The target was a NIPSNAP family protein from Dickeya.

Target sequence: MMSVFQLRTYTLKTAAAASQYAEIWYRHIESLKLFHIATHGVFRPQENDRQVVALVSYADGVDIQATTLAYMSSDAFHADMAGFEMAMIENVEETQLVALPASPLQ

Starting nanobody, numbered sequentially along its chain: DVQLVESGGGLVQPGGSLRLSCVASGFTFIYFPMGWVRQAPGKGLEWVSEIFGERDIYYADSVKGRFAISRDNAKNTLYLQMNRLKPEDTAVYYCARGEFRGGLTEYAGQGTQVTVSS

The predicted pose of the binder on its target:
Amino acid sequence: MMSVFQLRTYTLKTAAAASQYAEIWYRHIESLKLFHIATHGVFRPQENDRQVVALVSYADGVDIQATTLAYMSSDAFHADMAGFEMAMIENVEETQLVALPASPLQ
Amino acid sequence: DVQLVESGGGLVQPGGSLRLSCVASGFTFIYFPMGWVRQAPGKGLEWVSEIFGERDIYYADSVKGRFAISRDNAKNTLYLQMNRLKPEDTAVYYCARGEFRGGLTEYAGQGTQVTVSS
């Protein structure tokens, strides 16, 4: 069974929104587990203070879009996002990844 | 580049129905609230409806019970089913991305004309 990795880059409308969203990701790490989504890292780009970057994974064969939609419709997601306006997210870029054989992260 | 393309407008009699579509491209559709706004002749923009997830569906009082917003995330398409249409619904309808209730609406398409007349 092989995990499918996804790198997500969130661009927020302001640096303050990015800092707020980075704090929300402490809660997302735990709530994502309810949907069998593992978080492998959450990062701030040093050259862009409006971004948050997360590396997650899904079990092989999972419908990623359907799982993501189910998560974002959940009580856990809404609790995580309390006090944050979704409209402050300007863009979300997703890159699907497959681990190379020698990669420490499988 | 964000693009929104509306379609499905037309001429319909009072009491009739129309289904509007909006095809989105240039962004990851599932992460964004989407909605409809309209502009009647000689009037300003009026918020109509907004959807994000299954639990985040909202309507203006003037259309509640008659209009149903939906989205097909696999097709990057937003819909507005309009039933029991009235002459007051005559407007250009625009698809938009963003949170409309907070005034943070972004990216409107060219619009599609809906005319409700005998």

All structures were computer models, and effects on binding were predicted from them rather than measured.

Round 1 put asparagine in place of the binder's Arg55, and predicted affinity was lost as a result. The mutation traded a long, positive side chain for a short, neutral amide. Neither version could be placed reliably on the target, so no contact explained the loss.

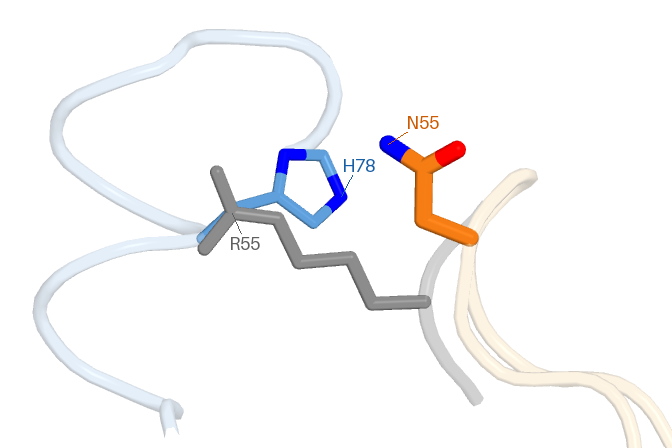
Asparagine (orange) in place of binder Arg55 (gray) near target His78 (blue), with the old binder laid onto the new pose. In every panel, a dashed line is a polar contact in that particular model; a bond that most other predictions lack is treated as absent in the text.

Round 2 tried lysine in place of the same Arg55, and modelled binding strength seemed lower than for the starting design. Keeping the positive charge was evidently not enough, although the binding geometry remained too uncertain to show why.

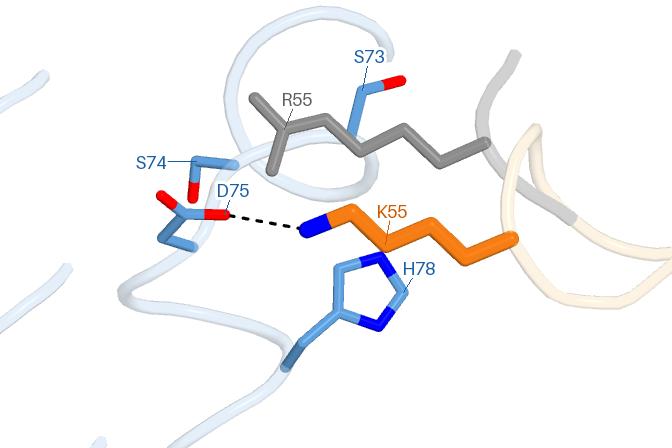
Lysine in place of binder Arg55, with target Ser73, Ser74, Asp75 and His78.

In round 3, tryptophan in place of the binder's Gly53 seemed to hurt predicted binding. The largest side chain may have been hard to fit where there had been none, but no dependable pose was available to confirm crowding.

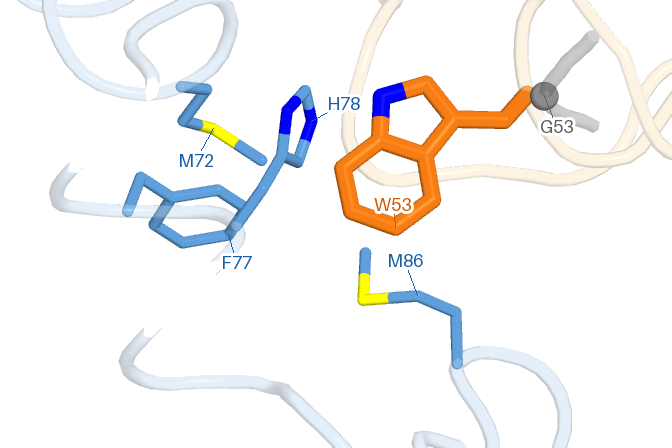
Tryptophan in place of binder Gly53, overlaid near target Met72, Phe77, His78 and Met86.

Round 4 gave the binder histidine in place of Tyr31 and aspartate in place of Glu99. Were the pair adopted, the target was expected to be held more weakly. Both side chains became shorter, and with the pose still unsettled, their effects could not be separated.

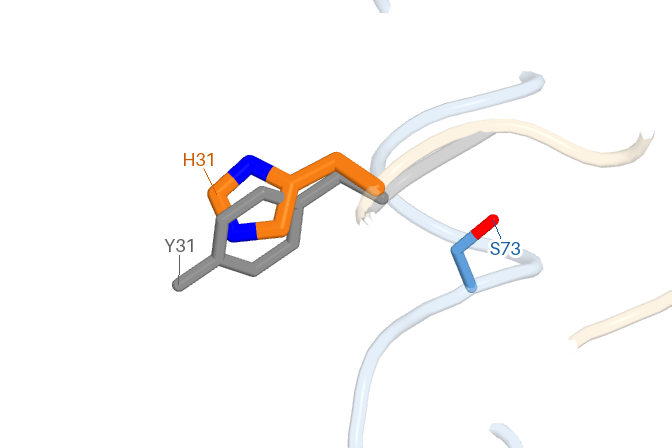
Histidine in place of binder Tyr31, overlaid near target Ser73.

Round 5 combined valine in place of the binder's Asp56 with isoleucine in place of its Thr105. By the model's reckoning, this was a weaker binder than the starting design, which remained the best design so far. Making these polar positions hydrophobic produced no well-defined interface.

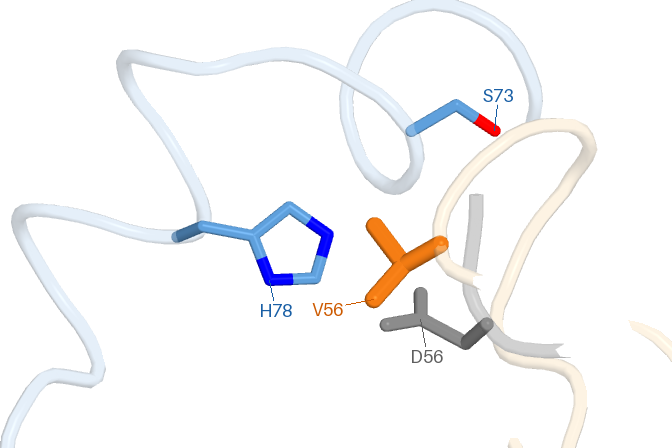
Valine in place of binder Asp56, with target Ser73 and His78.

Round 6 put isoleucine in place of the binder's Pro33, and a great deal of predicted affinity was gained. The binder now took up a well-defined pose, with Ile33 against target Met86. A branched hydrocarbon suits methionine's flexible, nonpolar side chain, and removing proline may also have freed the backbone to position neighbouring residues. Ile33 was carried forward.

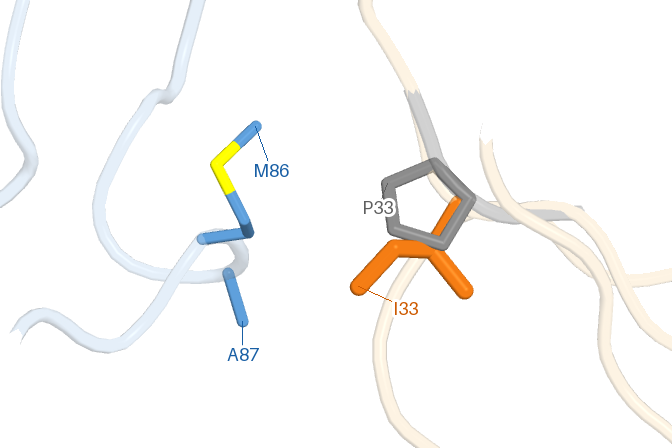
Isoleucine in place of binder Pro33, with target Met86 and Ala87.

With asparagine in place of the binder's Thr28 in round 7, computed binding strength seemed about level with the best design so far. Threonine had hydrogen-bonded to the backbone of target Val92 and rested against target Glu94, whereas asparagine hydrogen-bonded to Glu94. One polar interaction apparently made up for another, and Thr28 stayed.

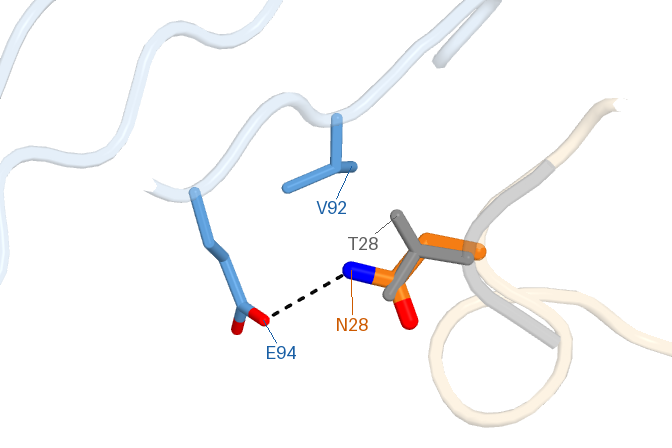
Asparagine in place of binder Thr28, with target Val92 and Glu94.

In round 8, valine in place of the binder's Tyr31 seemed to hurt predicted binding badly. Tyrosine had lain against target Thr68, Met72, Val92 and Glu94 and formed a hydrogen bond to Glu94. With valine, the pose became uncertain. A short aliphatic group probably could not span the surface covered by the ring, and it had no hydroxyl to offer the glutamate.

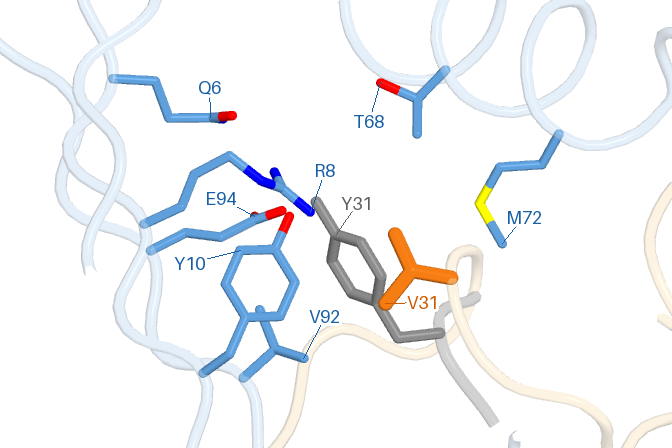
Valine in place of binder Tyr31, with target residues including Thr68, Met72, Val92 and Glu94.

Round 9 gave the binder tyrosine in place of Thr28 and histidine in place of Asp56. If both were adopted, the model had the target held far more weakly. Thr28 had contacted target Val92 and Glu94, while Asp56 had touched and hydrogen-bonded to target His78. No reliable pose survived. Either ring might have disrupted a site suited to a small polar group, but neither was tested alone.

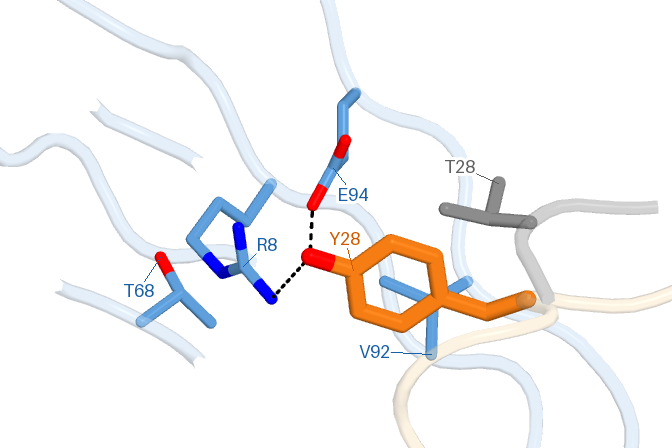
Tyrosine in place of binder Thr28, with target Arg8, Thr68, Val92 and Glu94.

Round 10 paired asparagine in place of the binder's Thr28 with alanine in place of its Gly53. The model reckoned this a stronger binder than the best design so far. Asn28 again exchanged threonine's contacts for a hydrogen bond to target Glu94. Gly53 had only grazed target Leu69 and Ser73, whereas alanine settled against target Met72. Since Asn28 alone had made little difference, alanine was the likelier source of the gain, perhaps by filling a small hydrophobic gap with its methyl group. Both mutations were carried forward.

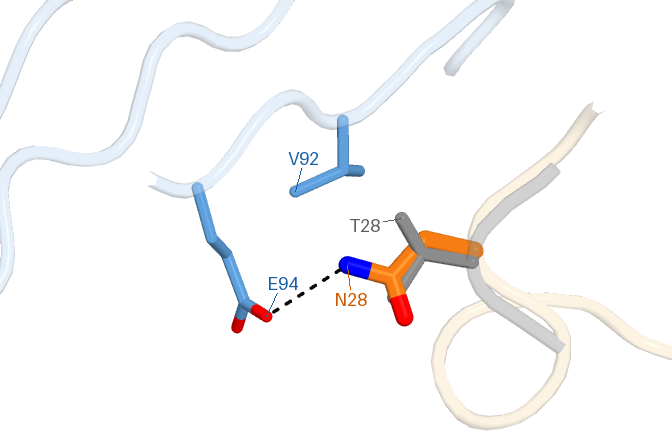
Asparagine in place of binder Thr28, beside target Val92 and Glu94.

Round 11 put tyrosine in place of the binder's Gly98 and tryptophan in place of its Phe100, and much predicted affinity was lost as a result. Neither original residue had kept up contact with the target. Tyr98 merely brushed target Ala87, and Trp100 brushed target Glu85 and Ala87. Such light contacts did not explain the loss, though the added bulk at either position may have distorted the binder's loop.

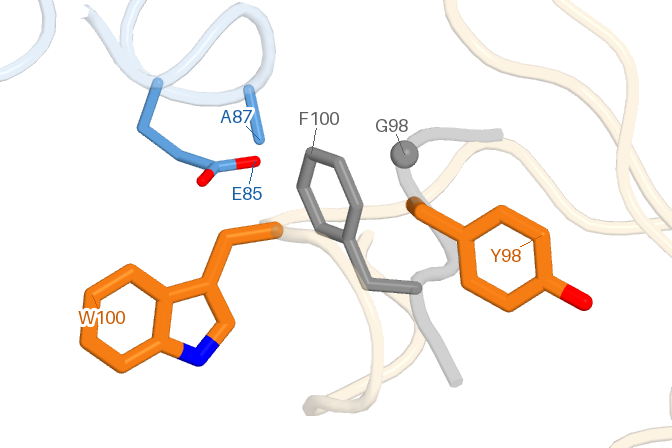
Tyrosine in place of binder Gly98 and tryptophan in place of Phe100, overlaid near target Glu85 and Ala87.

With arginine in place of the binder's Gly102 in round 12, modelled binding strength seemed higher than for the best design so far. Glycine had made no lasting contact, but arginine lay against target Glu85, and binder Glu99 now reached target Met86. No salt bridge to Glu85 appeared, so the benefit may have come from steadying a flexible loop rather than from pairing charges. Arg102 was carried forward.

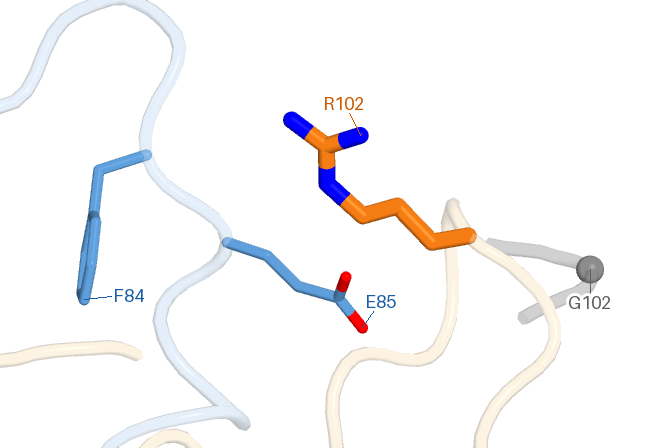
Arginine in place of binder Gly102, overlaid near target Phe84 and Glu85.

In round 13, aspartate in place of the binder's Glu106 seemed to do next to nothing to predicted binding. Both acids formed a salt bridge with target Lys13, suggesting that charge mattered more than reach beside this flexible lysine. Binder Leu104 also came to touch target Ala87, without evident benefit, and Glu106 was retained.

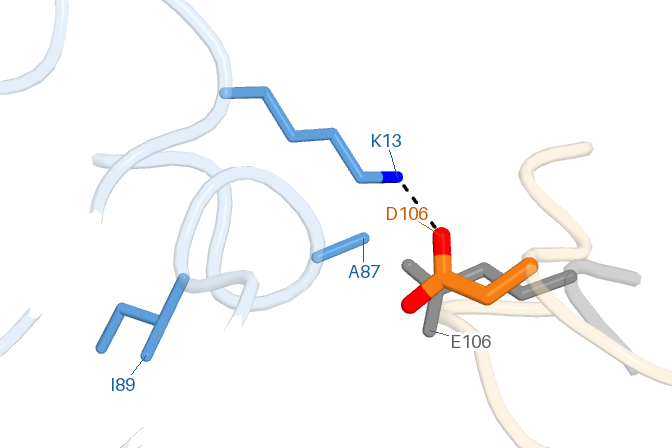
Aspartate in place of binder Glu106, with target Lys13, Ala87 and Ile89.

Round 14 tried proline in place of the binder's Phe100. Were it adopted, the target was expected to be held about equally tightly. Neither residue engaged the target consistently, which probably explained the tolerance. Binder Glu99, Leu104 and Glu106 gained packing against target Ala87, Glu85 and Lys13, respectively, but this brought no net advantage, and Phe100 stayed.

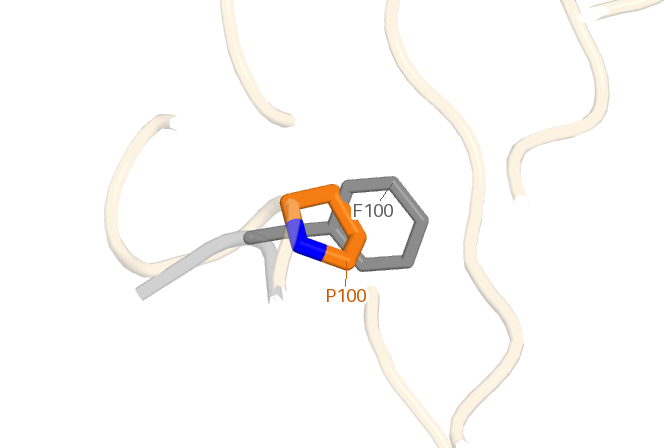
Proline in place of binder Phe100, with no target residue close enough to be drawn.

Round 15 put leucine in place of the binder's Glu54. By the model's reckoning, the variant was a far weaker binder than the best design so far. Leucine kept glutamate's packing against target Leu69 and its backbone hydrogen bond to target Ser73. It even added packing against Ser73, while binder Glu99 reached target Ala87. The contacts therefore did not explain the result. One possibility was that a partly exposed position favored a charged, well-hydrated side chain.

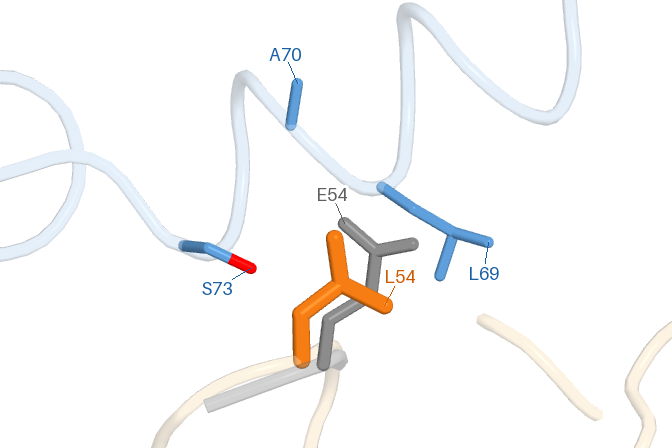
Leucine in place of binder Glu54, with target Leu69, Ala70 and Ser73.

In round 16, threonine in place of the binder's Ile30 resulted in a large loss of predicted affinity. Isoleucine had nestled against Gln65, Thr68 and Leu69 on a target helix, and without it the pose was no longer secure. Threonine shares isoleucine's branching but is smaller and polar, so this surface probably needed the hydrophobic bulk.

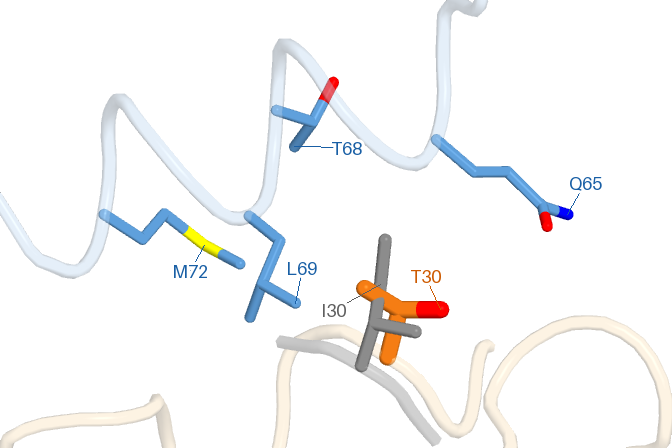
Threonine in place of binder Ile30, with target Gln65, Thr68, Leu69 and Met72.

With valine in place of the binder's Arg102 in round 17, computed binding strength seemed roughly level with the best design so far. Valine gave up the contact with target Glu85 and made no steady replacement. That contact thus appeared dispensable, supporting the inference that the earlier gain came from replacing glycine. Arg102 was kept.

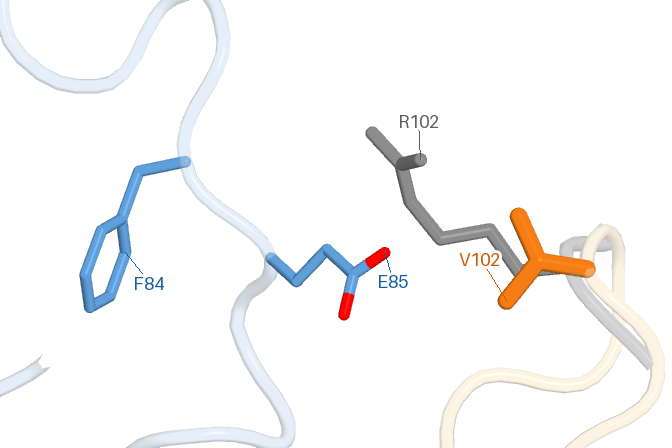
Valine in place of binder Arg102, with target Phe84 and Glu85.

The best design overall came from round 12 and carried Asn28, Ile33, Ala53 and Arg102. It had a confidently modelled interface and was predicted to bind far better than the starting design.

Final sequence: DVQLVESGGGLVQPGGSLRLSCVASGFNFIYFIMGWVRQAPGKGLEWVSEIFAERDIYYADSVKGRFAISRDNAKNTLYLQMNRLKPEDTAVYYCARGEFRRGLTEYAGQGTQVTVSS

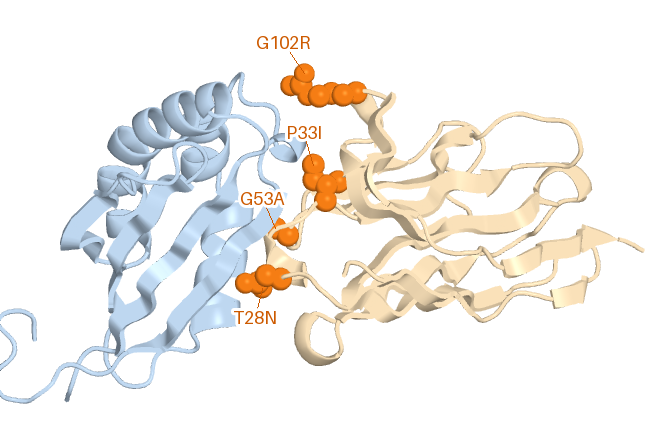
The whole final complex, with the target pale blue, the binder pale orange and the side chains that differ from the start as orange spheres.

Against this target, the predictions favored a hydrophobic centre built on binder positions 30, 31 and 33. Isoleucine at 30 covered the target helix around Thr68 and Leu69, tyrosine at 31 bridged that helix and the strand bearing Val92 and Glu94, and isoleucine at 33 met target Met86. A small alanine at 53 appeared to suit target Met72. The binder's Phe32 and Phe52, never varied, extended the packing, the former along target Ile89 to Val92 and the latter against target Met72, Phe77 and Met86.

Around this centre, the favored design was polar. Binder position 28 accepted threonine or asparagine beside target Glu94, position 54 favored glutamate over leucine, and position 106 accepted either acid opposite target Lys13. In the final model, binder Arg55 formed a salt bridge with target Asp75, binder Asp56 hydrogen-bonded to target His78, and binder Arg97 and Glu99 hydrogen-bonded to the target's backbone. Position 102 did about as well with valine as with arginine, and position 100 tolerated proline.

The predictions argued against proline at 33, glycine at 102, smaller side chains at 30 or 31, and leucine at 54. They also disfavored tryptophan at 53 and asparagine or lysine at 55, although these were tried before the pose was defined. Adding rings at 28 and 56, or enlarging 98 and 100, was strongly disfavored, but those mutations were tested only in pairs.